Minibinder mutations at the interface with a MarR family regulator

The target is a MarR family winged helix-turn-helix transcriptional regulator from Methanobacterium petrolearium, or possibly one domain of it. Its binding site is largely helical, with nonpolar side chains lying among charged and polar ones.

Target sequence: MNLTEGQVPCLVALSKKEQLTQDDLAKMFHIDKGTIARSIQKLEDKKLVQRVQDPVNRRRYRLSLTEKGEKIIPEILNAEKKWEDTIFKNFSPEEHSLLVEGVEALAKNSLDISKK

Starting sequence of the 93-residue minibinder: SDRFRRALRILLIIAEDVADDDDDDDDDDLVDFQEKLATKITKDPKNPYEALFDSFSDLIDFIKNNKNPKEILKAIAAFAKFVVNLARRALRQ

Predicted complex (target, then binder):
Amino acid sequence: MNLTEGQVPCLVALSKKEQLTQDDLAKMFHIDKGTIARSIQKLEDKKLVQRVQDPVNRRRYRLSLTEKGEKIIPEILNAEKKWEDTIFKNFSPEEHSLLVEGVEALAKNSLDISKK
Amino acid sequence: SDRFRRALRILLIIAEDVADDDDDDDDDDLVDFQEKLATKITKDPKNPYEALFDSFSDLIDFIKNNKNPKEILKAIAAFAKFVVNLARRALRQ
């Protein structure tokens, strides 16, 4: 699968909720709209995500997975579970907890640095 | 409970955005950190536990000694990509 690492989060979000917009994803992840738009454009170029424009919806469009996008979701989730299990195989519960907490703090601080 | 994966996904989105900043003027400390990551990925793919822990420790040391926000984001982006690459190599065995 030739997905970039930044494309997976949007795919997973779209698999769990219908009728999301790019603005919804930006709010969901607390990330700049431009960053989300670039990720979505790459997914659309790979034909994994499609835009559906509603004539009633005031110039907004909604994002959905294509059939190709829907079929890869189980593979992505299974691959993530396998590599997480592999990486943490020899971690004690304390080491695992410290790393998870550290990475969560990095994510929070990185969002602050990126200035929304 | 997918705490680690959820946090990593956020870092990966940020990493993709930082990739637009093609800066040849990167600090020597950032370049050194990135080279340490590259060495770990090629040196011992069958022990991802040590590589991951060492890389996290190196990242924390970099953050403590560097106050430039853009350099910190680049280091974090490099770490997030390293974790994914480490996992991919481990699974290919």
């Amino acid at each position: 699968m030739n997905l970039t690492e930044g494309q997976v989060p949007c795919l997973v979000a779209l698999s769990k909720k219908e009728q999301l917009t790019q603005d919804d994803l930006a709010k969901m992840f607390h990330i700049d709209k431009g960053t989300i738009a670039r990720s979505i454009q790459k997914l659309e170029d790979k034909k994994l995500v499609q835009r559906v424009q509603d004539p009633v919806n005031r110039r907004r469009y909604r994002l959905s997975l294509t059939e190709k996008g829907e079929k890869i979701i189980p593979e992505i989730l299974n691959a993530e579970k396998k590599w997480e299990d592999t990486i943490f195989k020899n971690f004690s519960p304390e080491e695992h907890s410290l790393l998870v907490e550290g990475v969560e703090a990095l994510a929070k601080n990185s969002l602050d640095i990126s200035k929304k | 409970s997918d705490r680690f994966r959820r946090a990593l996904r956020i870092l990966l989105i940020i990493a993709e955005d930082v990739a637009d900043d093609d800066d040849d003027d990167d600090d020597d400390d950032l370049v050194d950190f990135q080279e340490k990551l590259a060495t770990k990925i090629t040196k011992d793919p069958k022990n991802p536990y040590e590589a991951l822990f060492d890389s996290f420790s190196d990242l924390i040391d970099f953050i403590k000694n560097n106050k430039n926000p853009k350099e910190i984001l680049k280091a974090i982006a490099a770490f997030a990509k390293f974790v994914v690459n480490l996992a991919r190599r481990a699974l290919r065995q």

All structures and outcomes here come from computation, and no affinity has been measured. Each design mutates the incumbent, the best binder so far, and is compared with it. Initially, binder helix 1 runs along the site while helices 3 and 4 meet the target's C-terminal helices.

Design 1, with F4→N and L12→E, is a poorer predicted binder and cannot be placed reliably on the target. In the incumbent, binder F4 sits among target W83, F88, L99, V100 and V103, and binder L12 lies against target E5. Asparagine probably suits that nonpolar pocket badly, and glutamate may repel target E5.

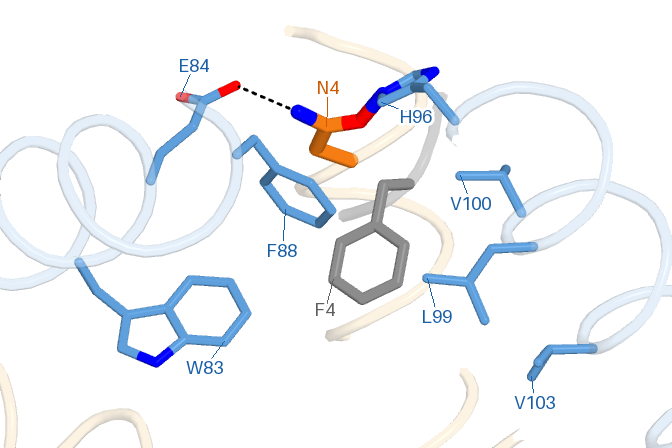
Binder F4→N near target W83, F88, L99 and V103, with the old side chain gray, the new one orange and target residues blue. The close-ups each come from a single predicted structure, whose polar contacts are dashed; some don't hold up in repeat predictions, and the text doesn't count them.

Design 2 introduces I14→Y and L52→V, and predicted affinity is lower. Binder I14 originally touches target S110 and L111, while binder L52 rests on target I87 and L99. Tyrosine may be too bulky or valine too short, but the modelled complex is too uncertain to show which.

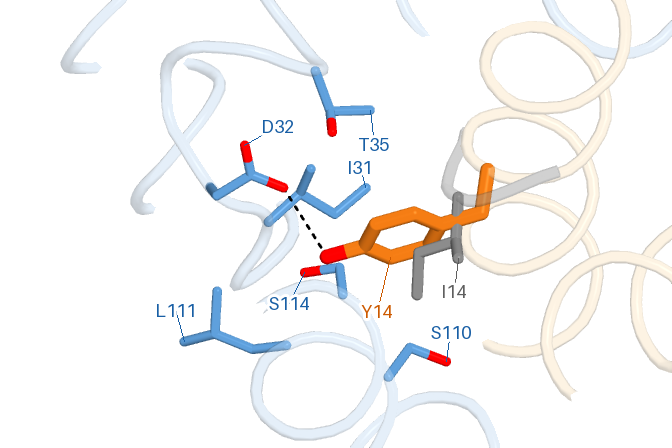
Binder I14→Y near target I31, S110 and L111.

With I13→R and R88→L, design 3 has lower predicted affinity, again without a dependable binding geometry. The first mutation puts a charge where isoleucine meets nonpolar target P9, F29 and I31. The second removes a salt bridge to target E5. Either could be costly.

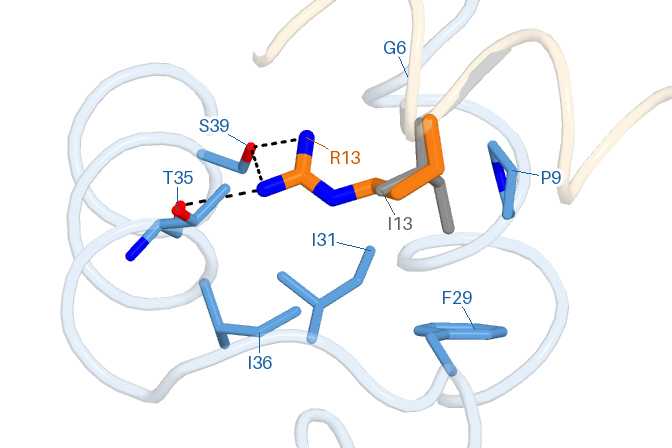
Binder I13→R near target P9, F29 and I31.

Design 4 combines R6→D with Y49→K and is a far better predicted binder, becoming the incumbent. Binder position 6 has no stable target contact before or after. In helix 3, binder Y49 lay against target N90 and F91 and hydrogen-bonded to E95. Lysine still touches target F91, but forms a salt bridge with E95 and a hydrogen bond to the N90 backbone. Pairing a positive charge with this acidic edge is a plausible explanation, although neither mutation is tested alone.

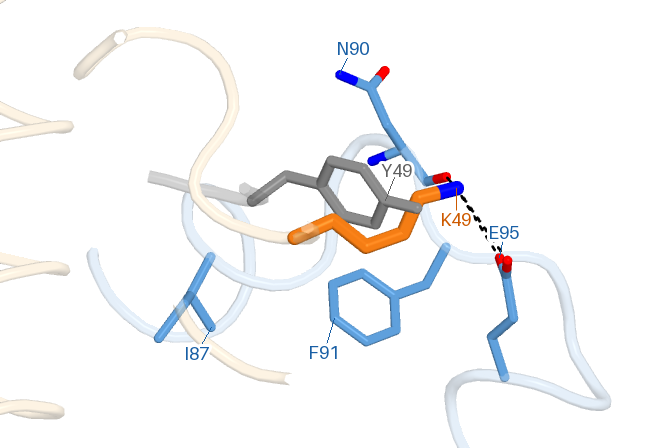
Binder Y49→K near target N90, F91 and E95.

I14→L and F56→N make design 5 a poorer predicted binder. Binder L14 reaches target I31 and L111 as well as S110, which isoleucine already touched. In helix 3, however, binder F56 covered target G102 and L106, whereas asparagine only grazes L106. Glycine leaves room for a ring to lie against a helix, and losing that cover probably outweighs the added contacts.

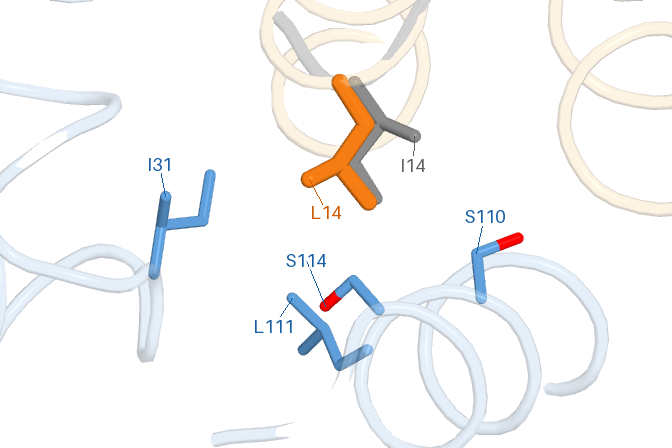
Binder I14→L near target I31, S110 and L111.

For design 6, carrying F4→Y and K49→L, predicted affinity is much lower. Binder Y4 retains target F88 and V103 but loses W83, L99 and V100, suggesting that the pocket accommodates a hydroxyl poorly. Binder L49 keeps only target F91, giving up the salt bridge to E95 and the hydrogen bond to N90. Both mutations may contribute.

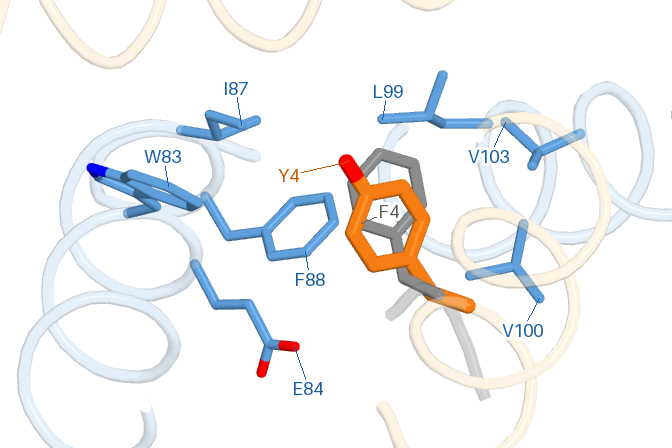
Binder F4→Y near target W83, F88, L99 and V103.

Design 7 pairs P48→F with A90→L and is a poorer predicted binder. Binder P48 rested on target I87, but phenylalanine finds no lasting contact. Binder L90 meets target T86 more fully than alanine did, while neighboring binder L91 loses it. The added bulk appears to disturb existing packing.

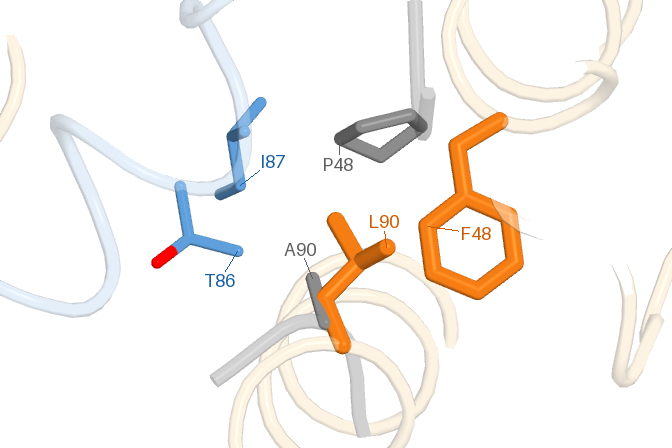
Binder P48→F and A90→L near target T86 and I87.

Predicted affinity is lower for design 8, which carries R3→H, F56→W, I76→F and A90→R. Binder H3 replaces a salt bridge to target E104 with a hydrogen bond and loses target V100. Binder W56 covers target G102 and L106 as phenylalanine did. Binder F76 extends slight contact with target L106 and S110 into packing that includes N109, and binder R90 settles on target T86. Elsewhere, contacts with target F29 and L99 are lost, and no single cause stands out.

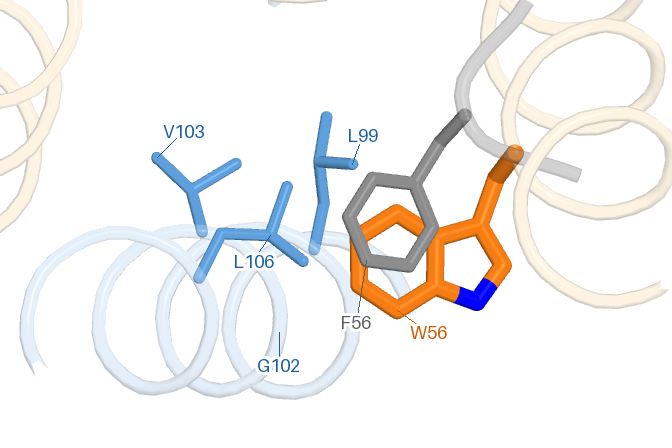
Binder F56→W near target G102 and L106.

Design 9, with L59→I and A87→G, has higher predicted affinity and replaces the incumbent. Binder position 59 contacts target L106 either way. In helix 4, binder A87 rested on target W83, whereas glycine only brushes W83, T86 and I87. These local changes do not explain the gain. A small shift in fit may, since binder S1 gains a backbone hydrogen bond to target E84, binder N47 hydrogen-bonds to target N90, and binder I76 meets target S110.

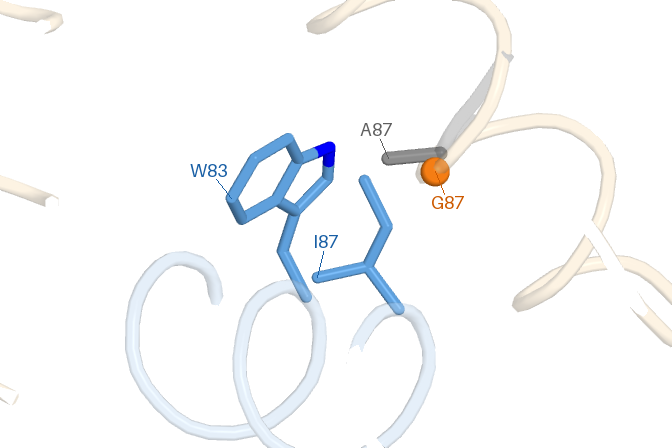
Binder A87→G near target W83 and I87.

Design 10 carries L11→F, L12→F, E16→D and K46→G, and is a poorer predicted binder. Binder F11 adds target V103 to its contacts with L106 and A107, binder F12 stays on target E5, and loop position 46 remains without steady contact. The shorter binder D16 keeps the hydrogen bond to target T4 but loses the salt bridge to K42. That loss is a doubtful explanation by itself, as binder contacts with target E84 and E5 also disappear elsewhere.

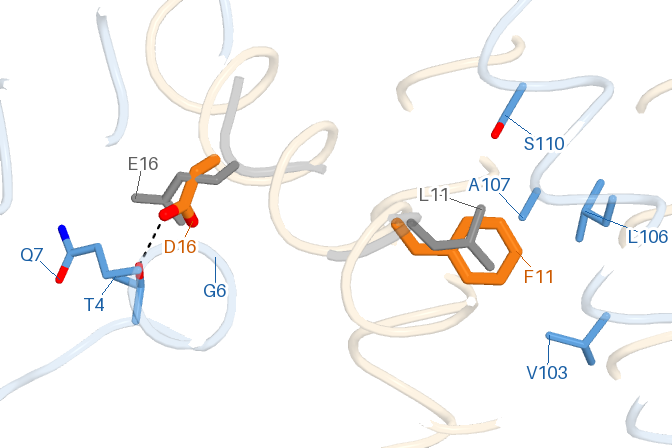
Binder E16→D and L11→F near target T4, G6, V103, L106 and A107.

Design 11 introduces I13→M, I14→L, E16→R and D17→Q in helix 1. Predicted affinity is higher, and it becomes the incumbent. Flexible binder M13 keeps target P9, F29 and I31 and adds G6 and C10, plausibly filling this patch better. Binder L14 loses target L111 and scarcely reaches S110. Binder R16 exchanges a salt bridge to target K42 for one to E5, despite lying near K42's like charge. Binder Q17 gives up a salt bridge to target R38 but touches I31 and T35 and hydrogen-bonds to the D32 backbone. Binder D6 now pairs with target K16. The gain belongs to the combination.

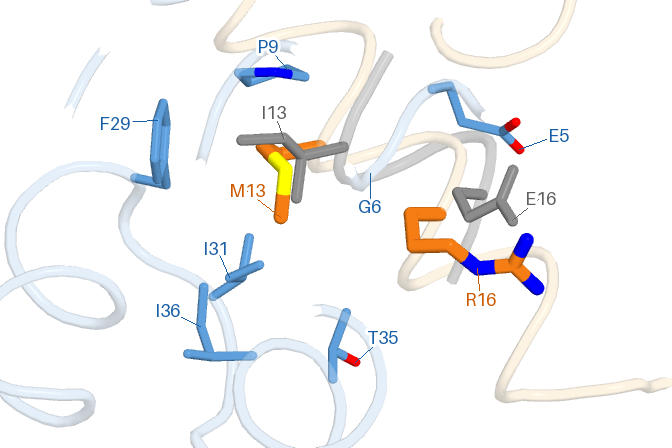
Binder I13→M and E16→R near target E5, G6, P9, F29 and I31.

R3→S and P69→Y leave predicted affinity about the same in design 12, so the incumbent stays. Binder S3 trades contact with target V100 and the E104 salt bridge for a hydrogen bond to E104. Binder Y69 meets target I113 more fully than proline did, while binder I72 loses it. Either these contacts matter little or the changes offset one another.

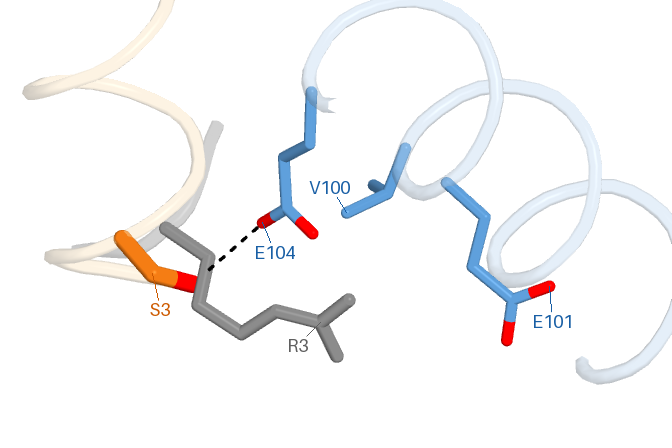
Binder R3→S near target V100 and E104.

Design 13, with R3→N, K49→E, L52→F and F56→L, is a far poorer predicted binder with no reliable placement. Binder E49 puts a negative charge where lysine paired with target E95, making repulsion a likely contributor. The other mutations remove the arginine paired with target E104, enlarge the side chain against target I87, F91 and L99, and take the ring off target G102 and L106.

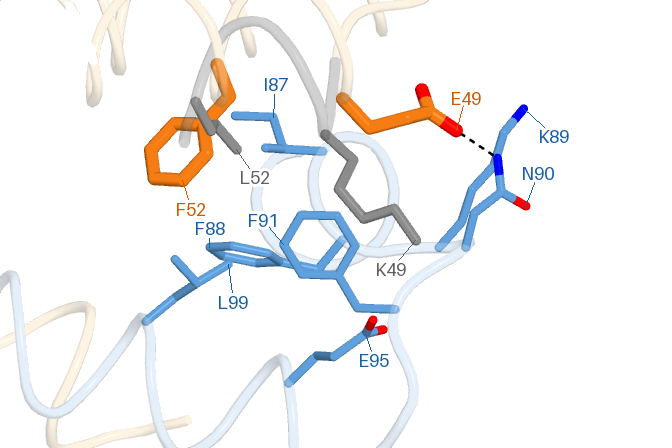
Binder K49→E and L52→F near target I87, F91, E95 and L99.

With L12→F and D20→E, design 14 has lower predicted affinity. Binder F12 touches target E5 as leucine did, and binder E20 preserves the hydrogen bond to target T35 and the salt bridge to R38. Nearby, binder R16 loses its salt bridge to target E5, and binder M13 loses target C10. The larger side chains may displace helix 1 slightly.

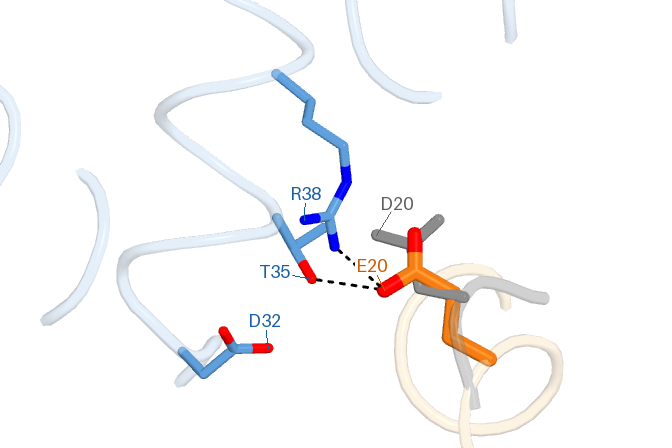
Binder D20→E near target T35 and R38.

Design 15 combines L52→I with F56→Y and is a better predicted binder, taking over as incumbent. Binder I52 keeps target I87 and L99 but releases F91, while binder Y56 still covers target G102 and L106. Binder F4 regains target L99, and binder I76 meets target L106. The benefit may lie in this neighboring packing, since the mutated residues gain no new partners.

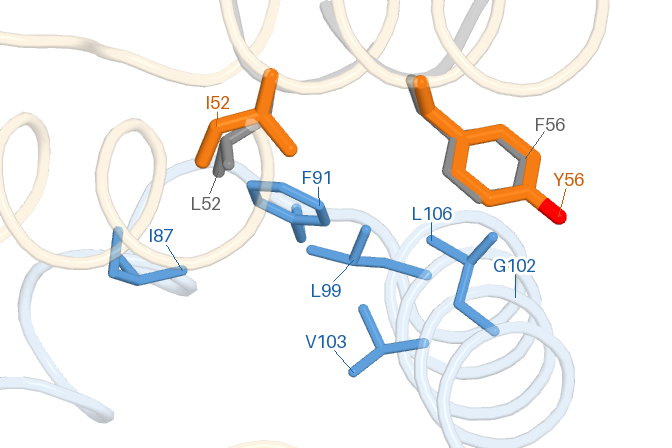
Binder F56→Y and L52→I near target I87, L99, G102 and L106.

I52→A and K81→E give design 16 lower predicted affinity. Alanine loses target I87 and only skims F91 and L99, probably leaving a gap, and binder F4 also loses target L99. In helix 4, binder K81 lay lightly against target E5, whereas glutamate makes no steady contact and may be repelled. The salt bridge from binder R16 to target E5 disappears too.

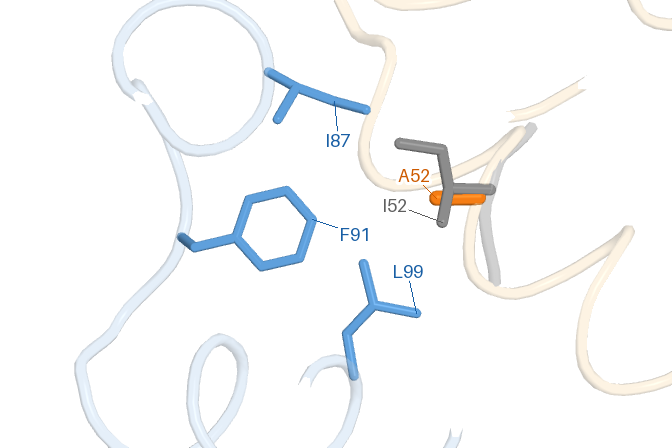
Binder I52→A near target I87, F91 and L99.

Design 15 is the best overall, a far better predicted binder than the start, with a confidently modelled interface. It carries R6→D, I13→M, I14→L, E16→R, D17→Q, Y49→K, L52→I, F56→Y, L59→I and A87→G.

Final sequence: SDRFRDALRILLMLARQVADDDDDDDDDDLVDFQEKLATKITKDPKNPKEAIFDSYSDIIDFIKNNKNPKEILKAIAAFAKFVVNLGRRALRQ

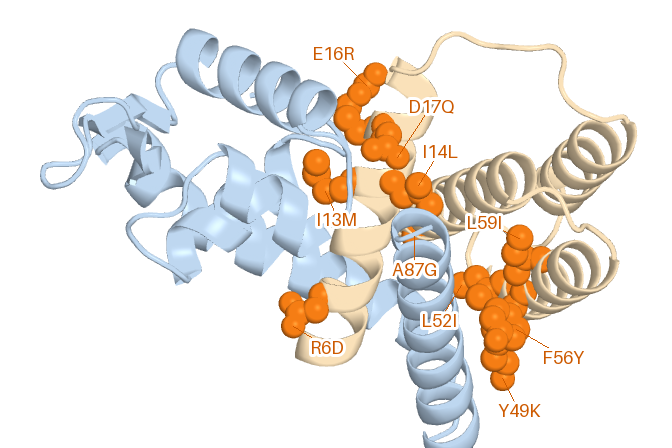
The final complex, with the target pale blue, the binder pale orange and side chains that differ from the start as orange spheres.

The predictions favor a well-fitted nonpolar center, though every preference is inferred from grouped mutations. At binder position 4 they favor phenylalanine in the pocket around target W83, F88 and V103, and at 13 a flexible nonpolar chain against target P9, F29 and I31. Binder position 52 suits isoleucine or leucine against target I87 and L99, and 56 suits tyrosine or phenylalanine over target G102 and L106. Around this center, they favor binder K49 beside target E95 and N90, with binder R16, Q17 and D20 meeting target E5, D32 and R38, respectively.

Changes to avoid, on the same predictions, are polar replacements at binder positions 4 and 13, loss of the positive charge at 49, a much smaller or aromatic side chain at 52, and non-aromatic residues or tryptophan at 56. Extra bulk at binder positions 12, 48 and 90 appears only in poorer predicted binders.